Engineer: The site mixes exposed hydrophobic side chains, including a tryptophan, with acidic residues and loop backbone, so a binder has to cover greasy surface without stranding polar groups. The target is UPF0248 protein HZB03_02475 from a Candidatus Woesearchaeota archaeon.

Target sequence: MQPIRELLSKIMWDPNENPELYSIFYLDRIKNKLAEVTFEDIISISENFMLITHDDEQVDIPLHRVREVRCEGKLIWQRPKSEMD

Starting design, a 68-residue helical minibinder: SEEAERRAFRFYLEMLPEILRNPSISQSEIQRRAQDRARDFARSGSSRARMLIILYFKALIRLWRALQ

The two are predicted to dock like this:
């Protein structure tokens, strides 16, 4: 399975990828449900976090909370259940 | 905004002649310049301009590849 950091960096910067086609779904621990973020709202990606804009605030989201990535609505990456804590 | 879009397009217009004049410029240098510009927009809070920089970077790389 491709590491999520490598996948997100590829979608963002690979010339053959169009970030506008993708959505990222992460676990919102406060609401205990998946939240959607698009690449337009990702400011940066580090080893273990992605910095996003949410409601005009900058928020660090741990990459291990990313559960799904979809391209044009189709699931293309999903966190294995063995890695979910 | 229209101003952020014009500033992002300015990046494309600045890079285009550089690549045409010097096709031996490396892909990693083009990417570094795009990343620096995208970082500047992220600090100003313009996420739309940042995305446009990324998309313009990809168009520039396609051009650069065609010149190799």
């Amino acid at each position: 399975m491709q590491p999520i950091r490598e996948l997100l960096s590829k979608i963002m910067w690979d010339p053959n990828e169009n970030p506008e086609l993708y959505s990222i779904f992460y676990l919102d621990r406060i609401k205990n449900k998946l939240a959607e973020v698009t690449f337009e709202d990702i400011i940066s990606i580090s080893e273990n976090f992605m910095l996003i804009t949410h409601d005009d605030e900058q928020v660090d989201i741990p990459l291990h909370r990313v559960r799904e990535v979809r391209c044009e609505g189709k699931l293309i990456w999903q966190r294995p259940k063995s890695e979910m804590d | 905004s229209e101003e952020a879009e014009r500033r992002a397009f300015r990046f494309y217009l600045e890079m285009l002649p550089e690549i045409l004049r010097n096709p031996s410029i490396s892909q990693s240098e083009i990417q570094r310049r795009a990343q620096d510009r995208a970082r500047d927009f992220a600090r100003s809070g313009s996420s739309r301009a940042r995305m446009l920089i990324i998309l313009y970077f990809k168009a520039l790389i396609r051009l650069w590849r065609a010149l190799q």

Analyst: All structures and outcomes here are computed, not measured.

Engineer: What happens with histidine in place of the binder's Lys58 and proline in place of its Arg62?

Analyst: Both sit in helix 3. Lys58 hydrogen-bonds to the target's backbone at Ile11, Met12, Asp14 and Glu17 and rests against Trp13, Asp14 and Pro15, while Arg62 bonds to the backbone of Pro15. The design comes out behind the start in the prediction, with no reliable binding arrangement. Histidine probably lacks lysine's reach, and proline disrupts helices, but the effects can't be separated.

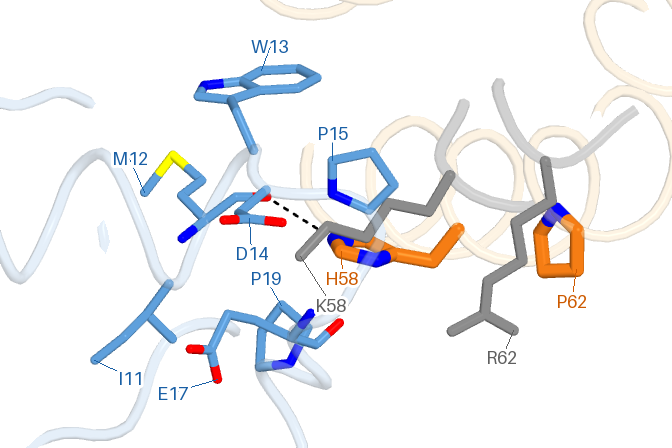
Histidine at 58 and proline at 62 near the target's Ile11 to Pro15, with old side chains gray, new ones orange and target residues blue. In every panel, a dashed line is a polar contact in that particular model; the description keeps to bonds found in a majority of the models.

Engineer: What about glutamate in place of the binder's Leu13?

Analyst: That helix 1 leucine has no lasting contact with the target. The prediction is essentially unchanged. Glutamate makes no steady contact either, which may explain the indifference.

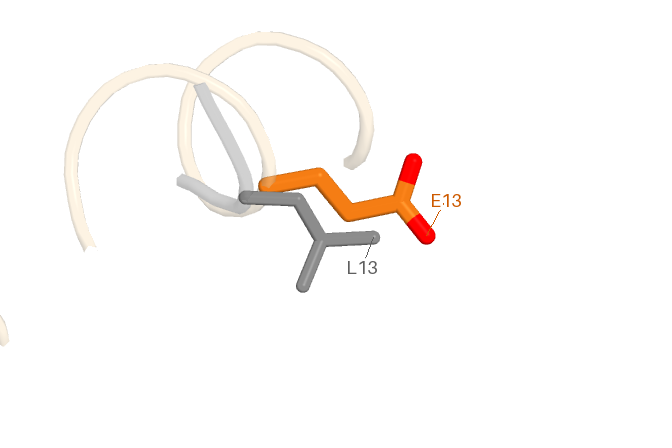
Glutamate in place of Leu13, with no target residue close enough to draw.

Engineer: And isoleucine in place of Gln31, with tyrosine in place of Lys58?

Analyst: Gln31, in helix 2, grazes the target's Trp13, and Lys58 makes those backbone bonds. The predicted effect is strongly negative, and the binder's placement becomes uncertain. Tyrosine's lone hydroxyl seems a poor replacement for an ammonium group among carbonyls, though isoleucine may contribute.

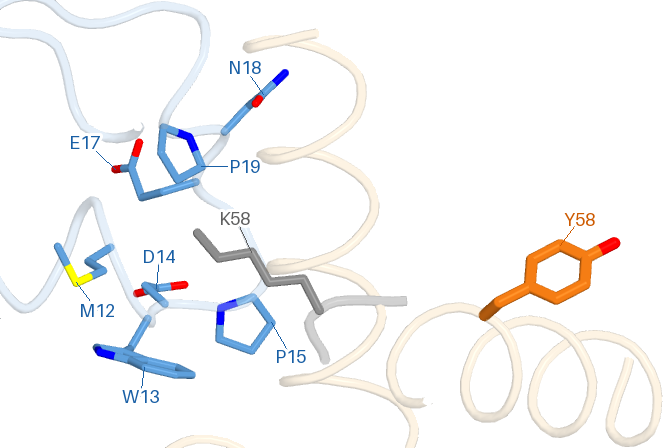
Tyrosine in place of Lys58, laid onto the earlier pose near the target's Met12 to Pro19.

Engineer: How does tryptophan in place of Ala42 fare?

Analyst: This helix 2 alanine just brushes the target's Ile43. The design falls behind in the prediction and has no dependable docking. There may be too little room for an indole ring.

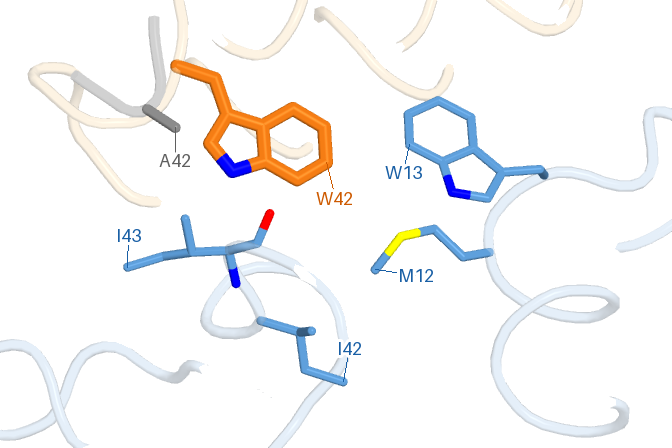
Tryptophan in place of Ala42, with the target's Met12, Trp13, Ile42 and Ile43.

Engineer: Suppose we have glutamate in place of Arg50.

Analyst: From helix 3, Arg50 lies against the target's Met12 and Ile43 and hydrogen-bonds to the backbone of Ile42 and Ile43. The predicted effect is negative, with no trustworthy arrangement to inspect. A carboxylate plausibly suits neither those hydrophobic side chains nor the target's nearby Glu40 and Asp41.

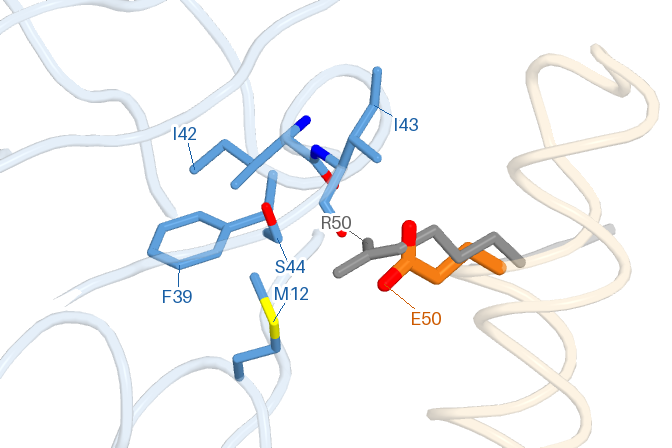
Glutamate in place of Arg50, laid onto the earlier pose near the target's Met12, Ile42 and Ile43.

Engineer: What does leucine in place of Lys58 do?

Analyst: It replaces the lysine that bonds to the target's backbone around Met12 and Asp14. This design comes out far behind in the prediction, without a settled placement. Here the position is isolated, and since leucine's side chain can't donate hydrogen bonds, the charged tip probably matters. Histidine and tyrosine fit that reading too.

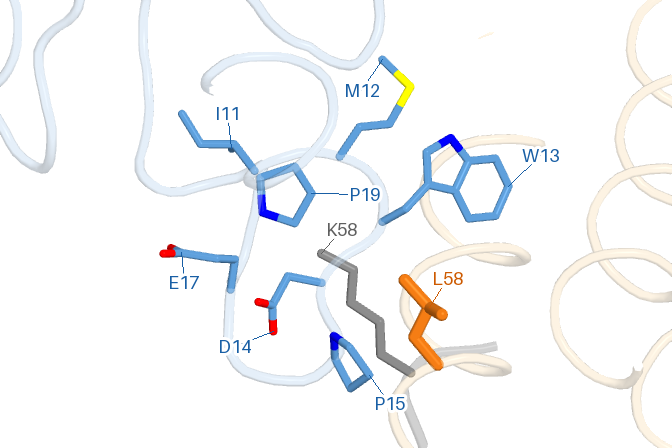
Leucine in place of Lys58, laid onto the earlier pose near the target's Ile11 to Pro15.

Engineer: And proline in place of Gln31?

Analyst: The glutamine makes only glancing contact with the target's Trp13. The predicted effect is large and negative, leaving the complex poorly defined. So faint a contact hardly explains that. More likely proline, which lacks a backbone amide hydrogen, distorts helix 2, where the binder's Ala34, Gln35 and Ala38 meet Trp13.

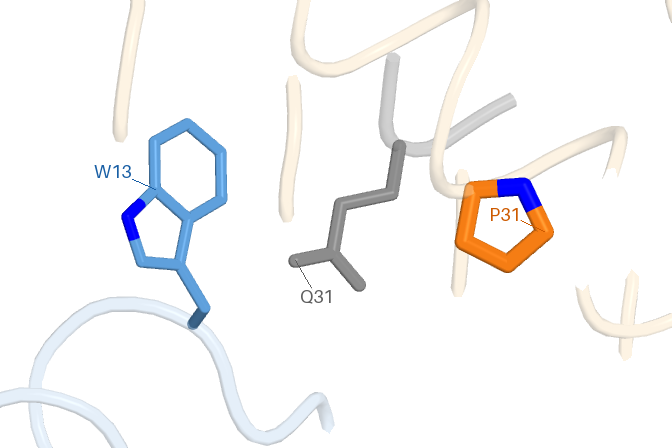
Proline in place of Gln31, laid onto the earlier pose beside the target's Trp13.

Engineer: What about lysine in place of Met51?

Analyst: Met51, in helix 3, nestles against the target's Pro19, Phe39 and Glu40. The design comes out behind in the prediction, with no convincing fit, so the start remains the running best. Despite the neighboring acid, the proline and phenylalanine rings probably make this a costly place to bury charge.

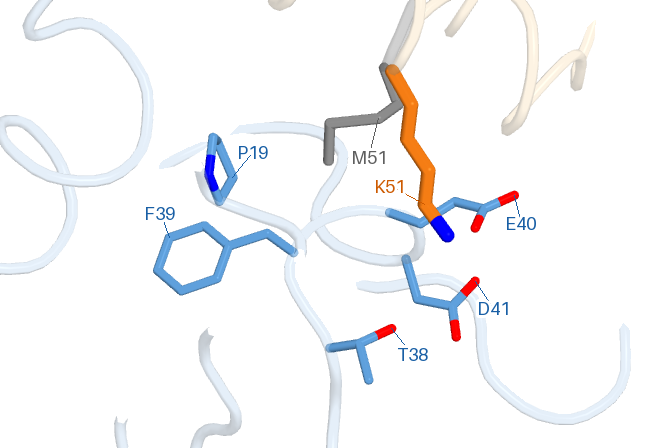
Lysine in place of Met51, laid onto the earlier pose near the target's Pro19, Phe39 and Glu40.

Engineer: How about phenylalanine in place of Met51, with tyrosine in place of Phe57?

Analyst: Met51 covers that same patch, and Phe57, further along helix 3, leans on the target's Trp13. This comes out far ahead in the prediction and becomes the running best, carrying both substitutions forward. Phe51 keeps methionine's partners and adds the target's Glu20, while Tyr57 stays on Trp13. The binder's Ala42, Ser47 and Leu55 gain contact with the target's Ile43, Asp41 and Pro19 respectively, and Lys58 stops resting on Trp13 and Pro15. A broad ring may fill the patch better, but neither substitution can take sole credit.

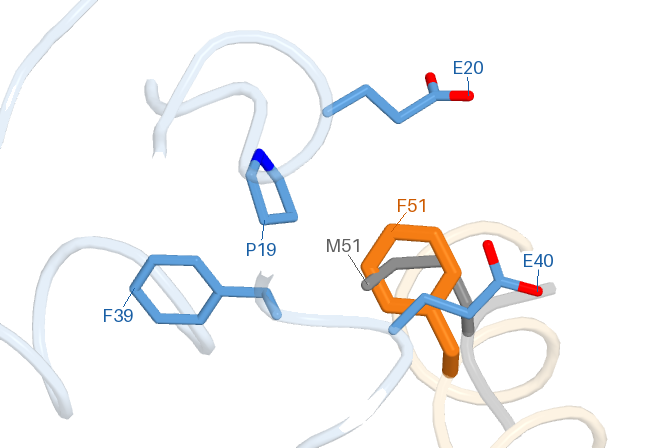
Phenylalanine in place of Met51, with the target's Pro19, Glu20, Phe39 and Glu40.

Engineer: From there, what does leucine in place of Phe51 do?

Analyst: The ring spans the target's Pro19, Glu20, Phe39 and Glu40. Against the running best, the predicted effect is negative. Leucine loses Glu20 and keeps the rest, although the binder's Lys58 now lies against the target's Trp13, Asp14 and Pro15. Hydrophobicity alone seems insufficient, and the ring's size or shape probably helps. Phe51 stays.

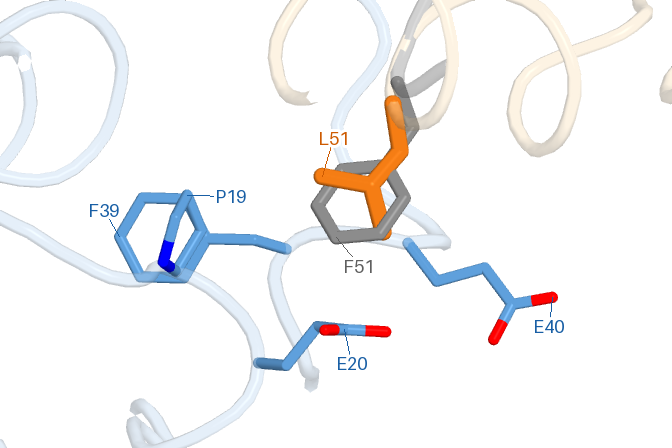
Leucine in place of Phe51, with the target's Pro19, Glu20, Phe39 and Glu40.

Engineer: And valine in place of Arg50?

Analyst: Arginine touches the target's Met12 and Ile43 and bonds to the backbone of Ile42 and Ile43. The prediction puts this design far ahead, so Val50 joins the running best. Valine only skims those isoleucines, and the binder's Ser47 gains contact with Ile42. The contacts don't explain so large a gain. Perhaps a compact, uncharged side chain sits more easily on this hydrophobic edge than either arginine or glutamate.

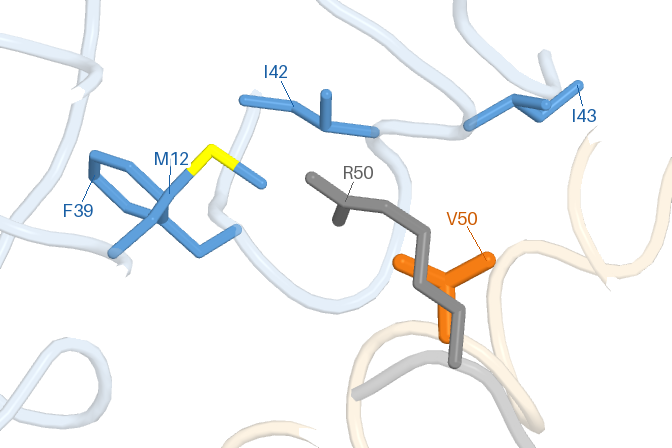
Valine in place of Arg50, with the target's Met12, Phe39, Ile42 and Ile43.

Engineer: What happens with alanine in place of Ser47?

Analyst: This helix 3 serine hydrogen-bonds to the target's Thr53 and Glu40 backbone, and touches Asp41, Ile42 and Ile43. The design comes out level in the prediction, and Ser47 stays. Alanine retains only the Asp41 and Ile43 contacts. The lost bonds may add little, since water competes for such partners.

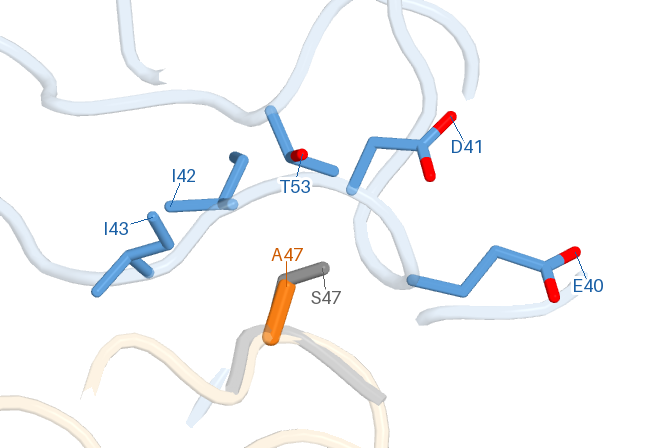
Alanine in place of Ser47, with the target's Glu40 to Ile43 and Thr53.

Engineer: And serine in place of Ala34?

Analyst: Ala34 sits in helix 2 against the target's Trp13. The predicted effect is neutral. Serine keeps that contact, probably because it is similarly small, while the binder's Ser47 loses touch with the target's Ile42.

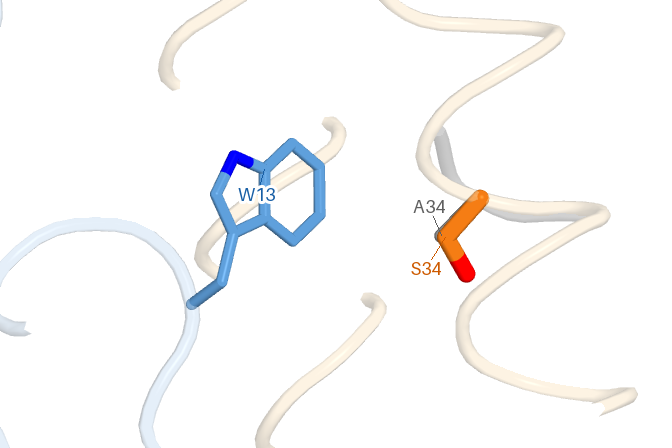
Serine in place of Ala34, beside the target's Trp13.

Engineer: What about valine in place of Ile61?

Analyst: Ile61, in helix 3, rests on the target's Pro15. The prediction hardly moves. Valine still reaches the proline, so the extra carbon appears dispensable.

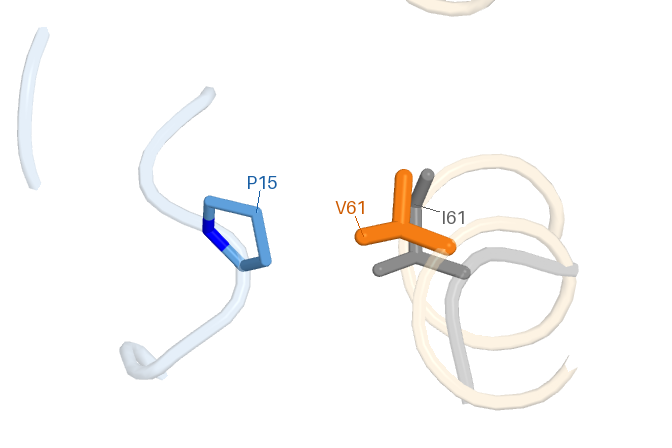
Valine in place of Ile61, beside the target's Pro15.

Engineer: Suppose leucine in place of Gln31 accompanies valine in place of Ile61.

Analyst: The original residues graze the target's Trp13 and rest on its Pro15, respectively. The pair ties with the running best in the prediction and isn't kept. Leu31 meets Trp13 more fully and Val61 holds Pro15, but the binder's Ser47 loses the target's Ile42, and its Arg48 loses a salt bridge to Glu40. Gains and losses may cancel. Leucine's acceptance also suggests that proline's trouble lay in the backbone.

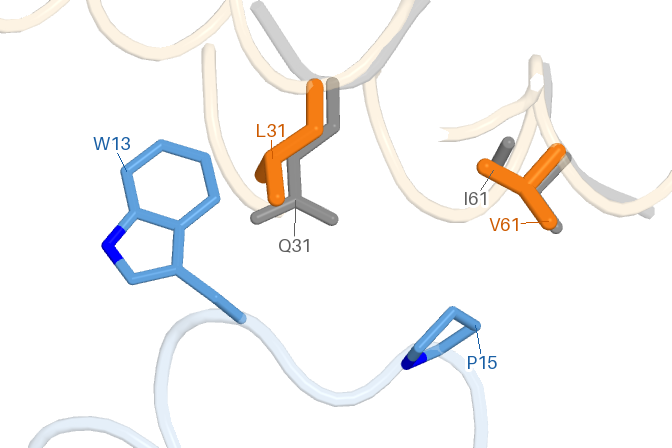
Leucine at 31 and valine at 61, with the target's Trp13 and Pro15.

Engineer: How does glutamate in place of Asp40 fare?

Analyst: The binder's Asp40, in helix 2, has no persistent target contact. The predicted effect is negligible. Glutamate keeps the charge and likewise finds no partner, and the binder's Ser47 again slips off the target's Ile42.

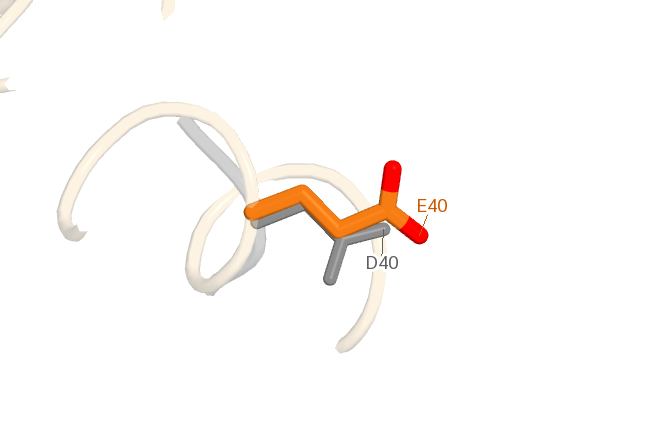
Glutamate in place of Asp40, with no target residue close enough to draw.

Engineer: And arginine in place of Glu2?

Analyst: Glu2, in helix 1, doesn't steadily engage the target. This design comes out about even in the prediction. Arginine stays clear too, which probably makes the charge reversal harmless. The binder's Ser47 again loses the target's Ile42, apparently a marginal contact.

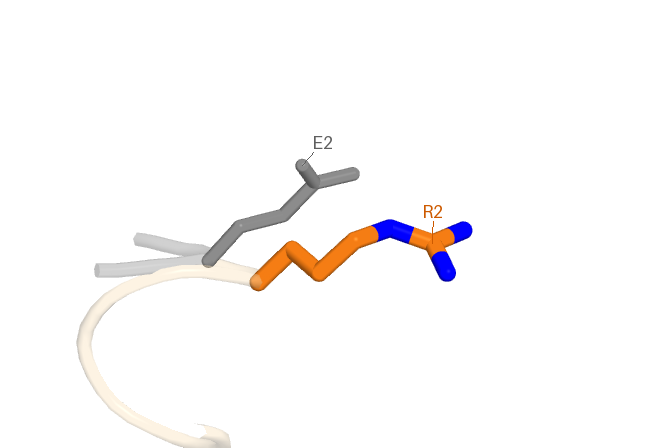
Arginine in place of Glu2, with no target residue close enough to draw.

Engineer: Which design is best overall?

Analyst: The one with Val50, Phe51 and Tyr57, which comes out far ahead of the start in the prediction and has a confidently modelled interface.

Final sequence: SEEAERRAFRFYLEMLPEILRNPSISQSEIQRRAQDRARDFARSGSSRAVFLIILYYKALIRLWRALQ

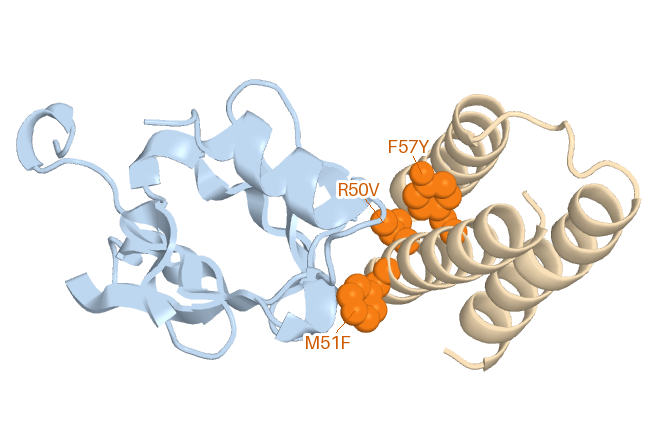
The final complex, with the target pale blue, the binder pale orange and side chains that differ from the start as orange spheres.

Engineer: So what does this target want from a binder?

Analyst: The predictions favor lysine at binder position 58, bonding to the target's backbone, and phenylalanine at 51, covering its Pro19, Glu20, Phe39 and Glu40. Compact valine is favored at 50, beside the target's Ile42 and Ile43. The target's Trp13 is surrounded by the binder's Ala34, Gln35, Ala38, Ile54 and an aromatic ring at 57, though tyrosine's own contribution is unresolved. Either small residue tried suits 34 and 47, and isoleucine or valine suits 61. The predictions disfavor replacing Lys58, putting charge at 50 or 51, adding a bulky ring at 42 and introducing proline into the contacting helices.